# Antibody substitutions against antibiotic biosynthesis monooxygenase

The target is antibiotic biosynthesis monooxygenase: MVVEYIRYALTTHTPDELIAAYGLAAKHLGAAPECASYEVAQCEEVPASVTVRITWESTDAHLNGFRKGPNFPPFLSAIRPFIPEIAEMRHYAVKDSWTRA

The starting Fv, numbered sequentially along each chain: VH: EVQLVQSGAEVKKPGESLKISCKGSGYTSRNTIDGWVRQMPGKGLEWMGDIINIFDFLTYSEKFKVQVTISADKSISTAYLQWSSLKASDTAMYYCARQYLLASGGGTSIETYWGQGTLVTVSS VL: DIVMTQTPLSLSVTPGQPASISCRSSQSVEDIFGNTFLHWYLQKPGQSPQLLIYKVSNRASGVPDRFSGSGSGTDFTLKISRVEAEDVGVYYCSQDYDLKGTFGQGTKVEIK

Co-folded model of the target and the binder:
């Protein structure tokens, strides 16, 4: 499992517009079996900073599966206006985690 | 000042391979779309395909999908169009077009720049 | 694919007079956020194409204000308020809404 963090530094679009766009894009993530989970989080300290967290089975499953598969074009179309405002987009290997039951 | 400079004119024979290039200068952004456009002699513009560089995402026109390969080397701001086996019907002018996706106060700005064209002549 | 249809295909204009070119798309090229992926290019004789108008109505850098774009839905218009000699060439509308670009047939503008 790897986590992709996509951080937006919004300057020309509102956080609500981005969140709505990901609401539409998320169905294409849900249709992709290589995607394990998804969330969008707005920074409380800096409301124009919004981070999307996507969990993939692997970096290879993301880049050679999802991005080359039928779910990526409609996903990309939904978020296309916001692409210039991406400040960071990287994969992170999960090294530790904890969840209270 | 944004400039797109394409590789020079080519005279080739049917069956030969060819790779032409389009190098950008003046404005550096990794958030670009590099497209290729064919113009047959006396005809209009035909979109061949493009690459969205931030995602390495390739889209081809169905007409050109198996005939050409589009690629890019982002480290030198260069896009490529290549044929493995040219045909006489590939004789045309080939343009690159680079779209810069820019944020602005009213939404995303789009600026598209064109190379000078590469004339490819394929004759037996 | 989204088909772009231009009318007229040829236009002969007296210098200083207005010109108007129509472009119709086979389906909407507008997303849910109001972005309309409809653009206009000019190819002057012997030159490569150049961007005139992006997203319906936004003039590209260096484009004179005699060029304007308008439209919505599937119907779009490029207007030149006063045609000048340097405006001759072929005008193309295009869309890239579905990530697969298409061009109209082109409209040749000439001075009579």
């Amino acid at each position: 499992m790897v986590v992709e963090y996509i951080r937006y530094a919004l300057t020309t679009h509102t956080p609500d517009e981005l969140i709505a766009a990901y609401g539409l894009a998320a169905k294409h993530l849900g249709a992709a079996p290589e995607c394990a989970s998804y969330e969008v989080a707005q920074c409380e300290e800096v409301p124009a900073s919004v981070t999307v967290r996507i969990t993939w089975e692997s970096t290879d499953a993301h880049l050679n599966g999802f991005r080359k598969g039928p779910n990526f074009p409609p996903f990309l179309s939904a978020i296309r206006p916001f692409i210039p405002e991406i400040a960071e987009m990287r994969h992170y290997a999960v090294k530790d985690s904890w969840t209270r039951a | 000042e944004v400039q797109l400079v394409q590789s020079g004119a080519e005279v080739k024979k049917p069956g030969e391979s060819l790779k032409i290039s389009c190098k950008g200068s003046g404005y550096t952004s990794r958030n670009t779309i590099d497209g290729w456009v064919r113009q047959m002699p006396g005809k209009g513009l035909e979109w061949m395909g493009d690459i969205i560089n931030i995602f390495d995402f390739l889209t081809y026109s169905e007409k050109f999908k198996v005939q050409v390969t589009i690629s890019a080397d982002k480290s030198i701001s260069t896009a490529y169009l290549q044929w493995s086996s040219l045909k006489a019907s590939d004789t045309a002018m080939y343009y690159c077009a680079r779209q810069y996706l820019l944020a602005s106060g009213g939404g995303t700005s789009i600026e598209t720049y064109w190379g000078q064209g590469t004339l490819v002549t394929v004759s037996s | 694919d989204i088909v772009m249809t231009q009318t007229p295909l040829s236009l002969s204009v007296t210098p200083g007079q207005p010109a108007s070119i129509s472009c119709r798309s086979s389906q909407s090229v507008e997303d849910i956020f109001g972005n309309t992926f409809l653009h206009w290019y000019l190819q002057k004789p012997g030159q490569s194409p150049q961007l005139l108008i992006y997203k319906v109505s936004n003039r590209a850098s260096g484009v004179p204000d005699r060029f304007s774009g308008s439209g919505s839905g599937t119907d779009f218009t490029l207007k030149i308020s006063r045609v000048e000699a340097e405006d001759v060439g072929v005008y193309y509308c295009s869309q890239d809404y579905d990530l697969k670009g298409t061009f109209g047939q082109g409209t040749k503008v000439e001075i009579k």

Every structure and every effect on binding here comes from a computational prediction, not from measurement.

## CDR-L1 and CDR-H2

Q: What does VL Phe33→Leu do in CDR-L1?

A: Predicted binding is weaker, and the starting design stays. The phenylalanine rests against target Ala21 and Phe82. Leucine may cover that nonpolar patch less well, but the mutant cannot be placed reliably enough to tell.

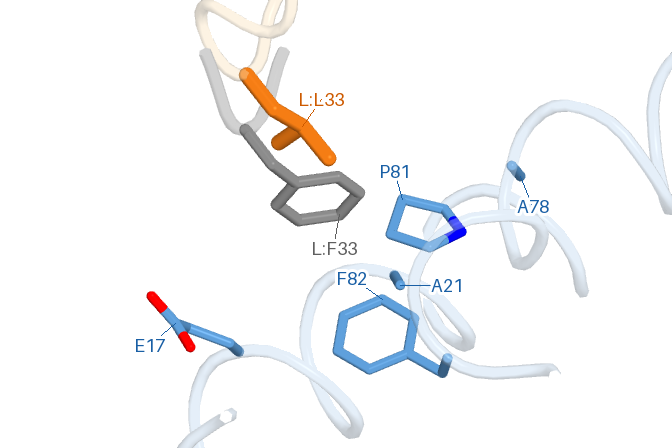
VL Phe33→Leu overlaid on the earlier pose, with the old side chain gray, the new one orange, and target Ala21, Ala78, Pro81 and Phe82 blue. Each close-up shows one of several predicted models, with close polar atoms joined by dashes; the text counts only contacts that most of the models share.

Q: How does the same exchange fare in CDR-H2, as VH Phe57→Leu?

A: It ranks far lower and is dropped. The ring lies against target Phe72, Pro73 and Leu76, a helical surface that probably suits a broad aromatic face. This mutant's pose is also uncertain.

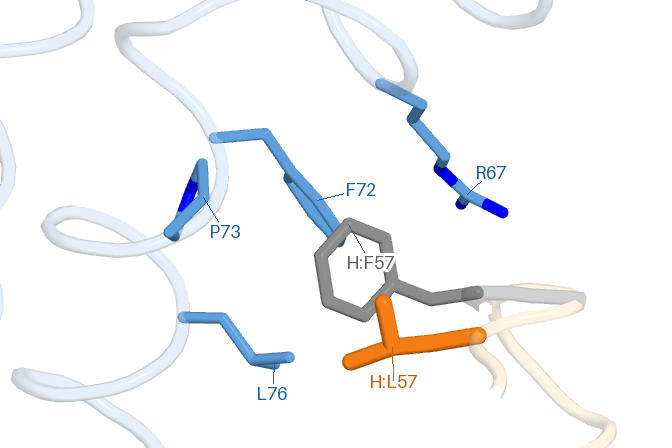
VH Phe57→Leu beside target Arg67, Phe72, Pro73 and Leu76.

## Across the VH loops

Q: What follows from VH Gly105→Lys in CDR-H3?

A: Computed binding goes up, making this the best design so far. Either residue only grazes target Thr12. Elsewhere, VH Ile54 meets target Ile83, VH Asn31 loses its hydrogen bond to that residue's backbone, and VL Phe33 leaves target Phe82. These contacts do not explain the gain.

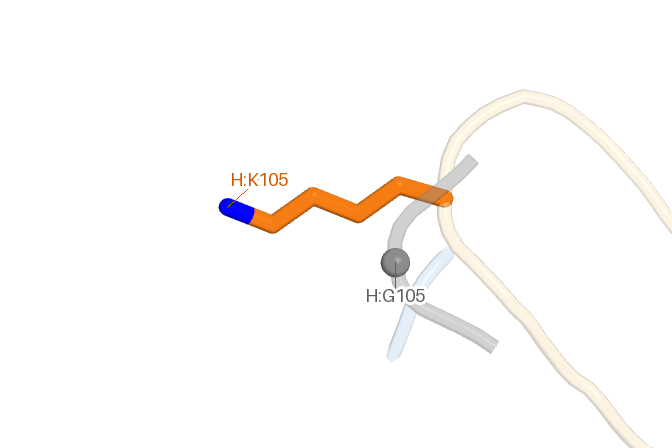
VH Gly105→Lys, with the old binder overlaid on the new pose and no target residue near enough to draw.

Q: Does VH Asn31→Asp in CDR-H1 make a difference?

A: Predicted binding is essentially unchanged, so asparagine stays. It touches target Ile83, whereas aspartate finds no steady partner. VL Phe33 regains target Phe82, perhaps offsetting that loss.

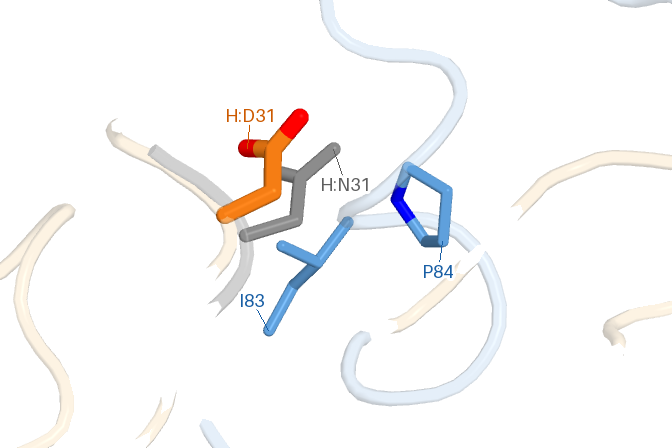
VH Asn31→Asp near target Ile83 and Pro84.

Q: What about VH Phe55→Tyr in CDR-H2 with VH Ser104→Tyr in CDR-H3?

A: The pair ranks lower and is set aside. VH Tyr55 keeps the ring's contacts with target Arg67, Phe72, Leu76, Ile83 and Met89, but its backbone no longer hydrogen-bonds to Arg67. VH residue 104 trades a faint contact with target Thr12 for one with Ala87.

The pose shifts, bringing VH Leu101 and Leu102 against target Pro84 and separating VL Phe37 from target Arg80. A hydroxyl may fit poorly in the largely nonpolar pocket around VH residue 55, though either substitution could be responsible.

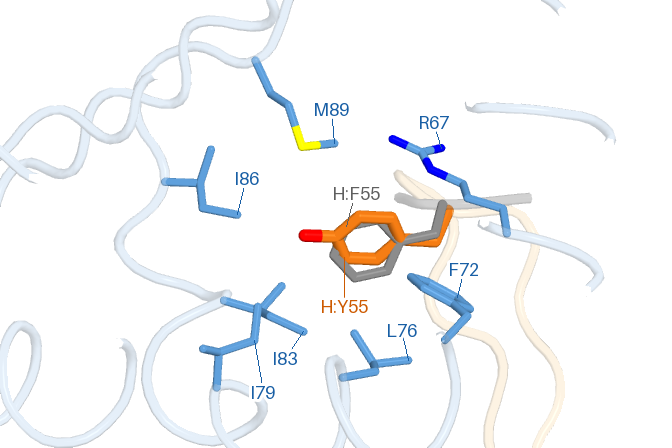
VH Phe55→Tyr among target Arg67, Phe72, Leu76, Ile83 and Met89.

## The VL loops and their VH partners

Q: Back in CDR-L1, what comes of VL Phe33→Tyr?

A: Predicted binding is stronger, and tyrosine is carried forward. The ring stays on target Ala78 and exchanges Ala21 for Pro81, while the hydroxyl hydrogen-bonds to the Ala78 backbone. An aromatic ring with a polar tip plausibly suits this helix. VH Arg30 also gains a hydrogen bond to the backbone of target Ala87.

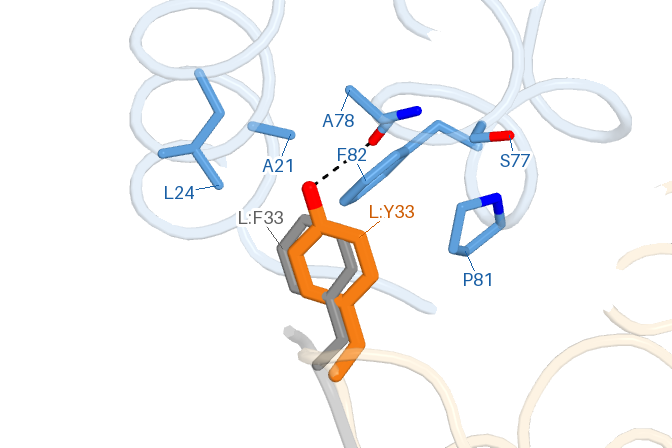
VL Phe33→Tyr beside target Ala21, Leu24, Ala78 and Pro81.

Q: Suppose VH Phe57→Leu is combined with VL Asp96→Gln in CDR-L3?

A: Computed binding goes down, and neither is kept. Leucine holds target Phe72 but loses Pro73 and Leu76. Neutral glutamine preserves the backbone hydrogen bond to target Arg80 but not aspartate's salt bridge. Both losses could matter, and their shares cannot be separated.

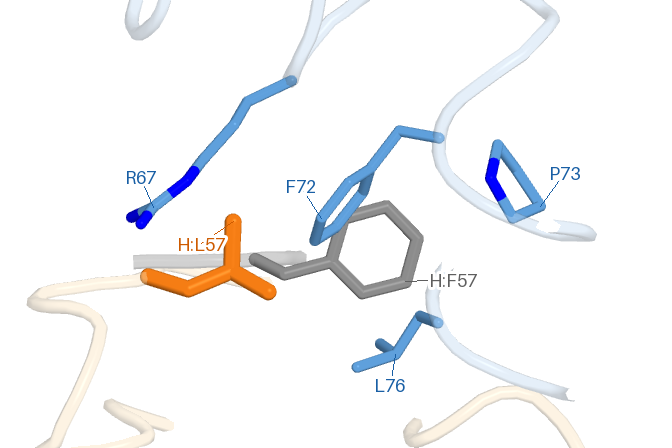
VH Phe57→Leu with target Arg67, Phe72, Pro73 and Leu76.

Q: How do VH Asn31→Lys in CDR-H1 and VL Tyr97→Thr in CDR-L3 fare together?

A: The mutant ranks higher and becomes the best design so far. Where asparagine only brushes target Ile83 and Pro84, lysine lies along both and reaches Ile86, hydrogen-bonding to the backbones of Pro84 and Ile86. Its long, amine-tipped chain seems suited to those carbonyls. VL Thr97 loses the tyrosine's backbone hydrogen bond to target Arg80, and VH Arg30 releases target Ala87. The gain belongs to the pair, since neither is tested alone.

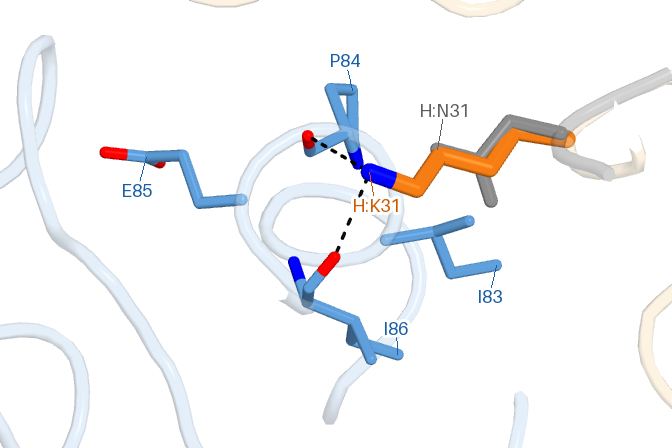
VH Asn31→Lys alongside target Ile83, Pro84, Glu85 and Ile86.

## CDR-H3 and neighbouring loops

Q: What happens with VH Leu102→Tyr in CDR-H3 plus VL Asp31→Arg in CDR-L1?

A: Predicted binding is sharply reduced, so both are discarded. Before and after, VH residue 102 merely skims target Pro84, and VL residue 31 has no stable target contact. Nearby, VL Tyr33 loses its packing against target Ala78 while VL Asn35 meets target Pro81. The charge reversal might disturb CDR-L1, but the contacts leave so large a drop unexplained.

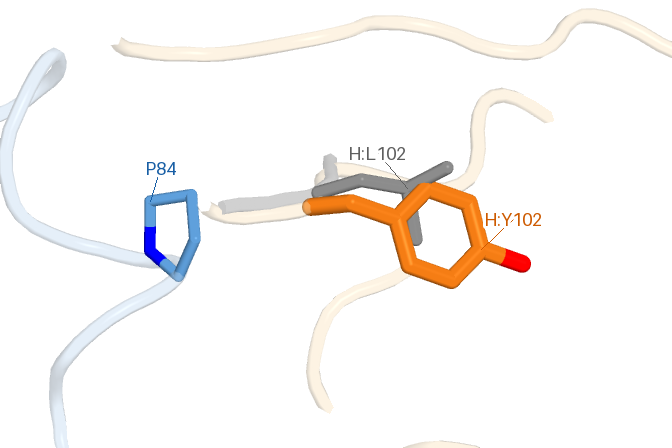
VH Leu102→Tyr near target Pro84.

Q: Further along CDR-H3, what does VH Thr108→Asn do?

A: It ranks about level, and threonine remains. Threonine hydrogen-bonds to the backbone of target Pro81 and touches Pro84. Asparagine keeps Pro84 and bonds instead to target Thr12 and Glu85. New polar contacts may only repay the lost bond and the cost of shedding water.

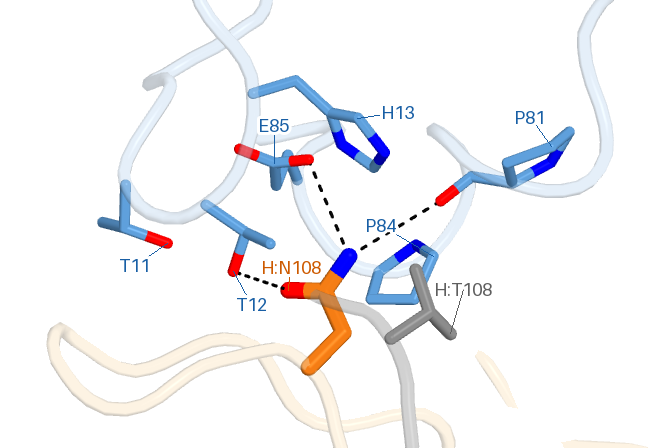
VH Thr108→Asn among target Thr12, Pro81, Pro84 and Glu85.

Q: And VH Leu101→Met in CDR-H3 with VL Asn35→Leu in CDR-L1?

A: Computed binding holds steady, and neither is adopted. Glancing contacts become closer ones, methionine against target Ile83 and the VL leucine against target Pro81, but the added packing brings no clear benefit.

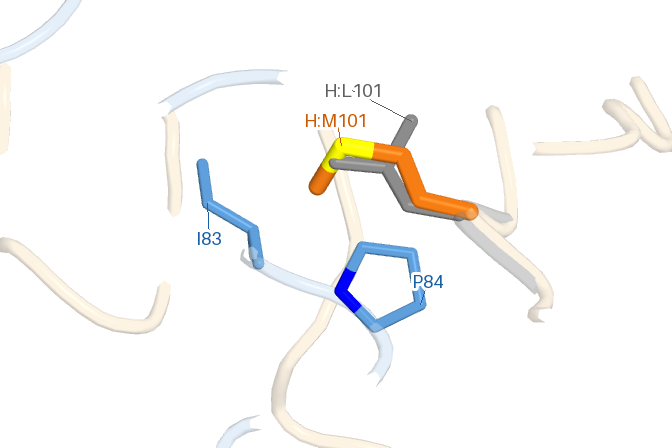
VH Leu101→Met beside target Ile83 and Pro84.

Q: How does CDR-H2 respond to VH Phe57→Tyr?

A: Predicted binding is about the same, so phenylalanine stays. Tyrosine retains target Phe72 and Leu76 while giving up Pro73, which suggests that the ring matters more than the proline contact.

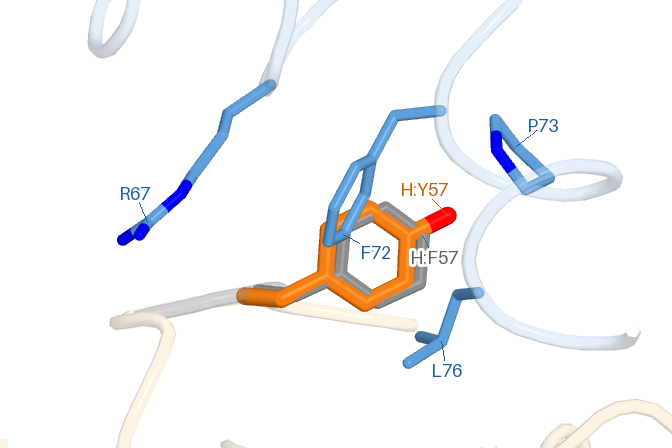
VH Phe57→Tyr near target Arg67, Phe72, Pro73 and Leu76.

Q: What is the effect of VH Leu102→Phe in CDR-H3?

A: The ranking hardly moves, and leucine is retained. Both side chains make only fleeting contact with target Pro84, so a ring here apparently has little to grip.

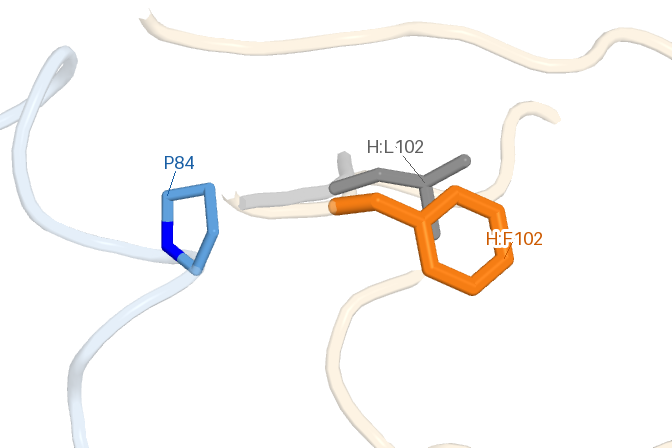
VH Leu102→Phe beside target Pro84.

## CDR-H2 and the VL loops

Q: Where does VH Phe57→Val in CDR-H2 rank?

A: Far lower, and it is dropped. Valine touches target Arg67 and Phe72 but loses Pro73 and Leu76. The short, branched side chain probably cannot span the surface that either aromatic ring covers.

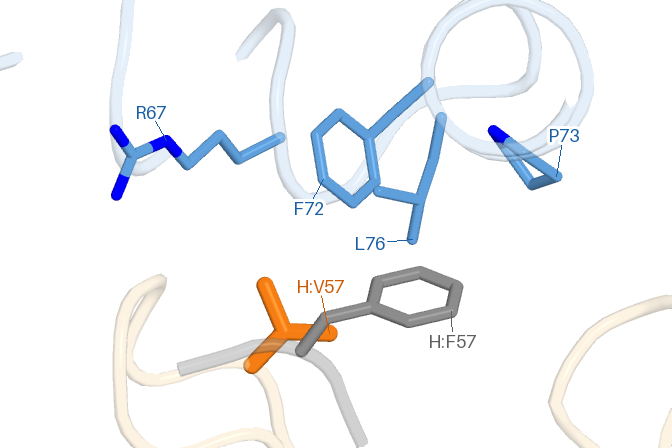
VH Phe57→Val with target Arg67, Phe72, Pro73 and Leu76.

Q: What do VL Phe37→Tyr in CDR-L1 and VL Leu99→Phe in CDR-L3 do together?

A: Predicted binding is improved, and both are kept. VL residue 37 leans on target Arg80 with either ring. VL Phe99 preserves leucine's contacts with target Leu76 and Arg80 and takes over target Pro73 from VH Phe57. The larger side chain may cover this helix better, although neither substitution is isolated.

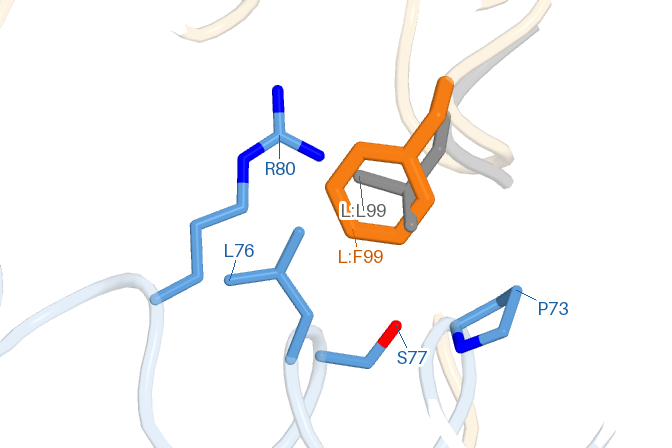
VL Leu99→Phe against target Pro73, Leu76, Ser77 and Arg80.

## The whole interface

That mutant is the best design overall, ranking far higher than the start: VH: EVQLVQSGAEVKKPGESLKISCKGSGYTSRKTIDGWVRQMPGKGLEWMGDIINIFDFLTYSEKFKVQVTISADKSISTAYLQWSSLKASDTAMYYCARQYLLASKGGTSIETYWGQGTLVTVSS VL: DIVMTQTPLSLSVTPGQPASISCRSSQSVEDIYGNTYLHWYLQKPGQSPQLLIYKVSNRASGVPDRFSGSGSGTDFTLKISRVEAEDVGVYYCSQDTDFKGTFGQGTKVEIK

It carries VH Asn31→Lys and Gly105→Lys, with VL Phe33→Tyr, Phe37→Tyr, Tyr97→Thr and Leu99→Phe.

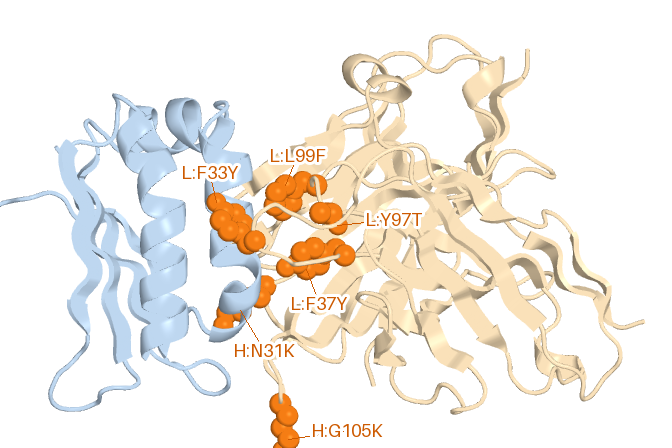
The final complex, with the target pale blue, the binder pale orange and side chains that differ from the start as orange spheres.

The predictions favor aromatic cover for the nonpolar surface around target Phe72 and Leu76: VH Phe55, phenylalanine or tyrosine at VH 57, and VL Phe99, introduced with VL Tyr37. They prefer tyrosine at VL 33, which in the final model touches target Leu24, Ser77 and Ala78 and hydrogen-bonds to His28.

Polar contacts border this surface. Target Arg80 takes a salt bridge from acidic VL Asp96 and, in the final model, backbone hydrogen bonds from VL Asp96 and Thr97. The target backbone from Pro81 to Ile86 is met by the donors VH Thr108 and VH Lys31, the latter favored alongside VL Thr97. VH Lys105 is also favored, for no evident structural reason.

The predictions argue against leucine or valine at VH 57 and leucine at VL 33. VH Tyr55 with VH Tyr104, VL Gln96 with VH Leu57, and especially VH Tyr102 with VL Arg31 are disfavored as pairs. Extra contacts around CDR-H3 do not by themselves mean stronger predicted binding.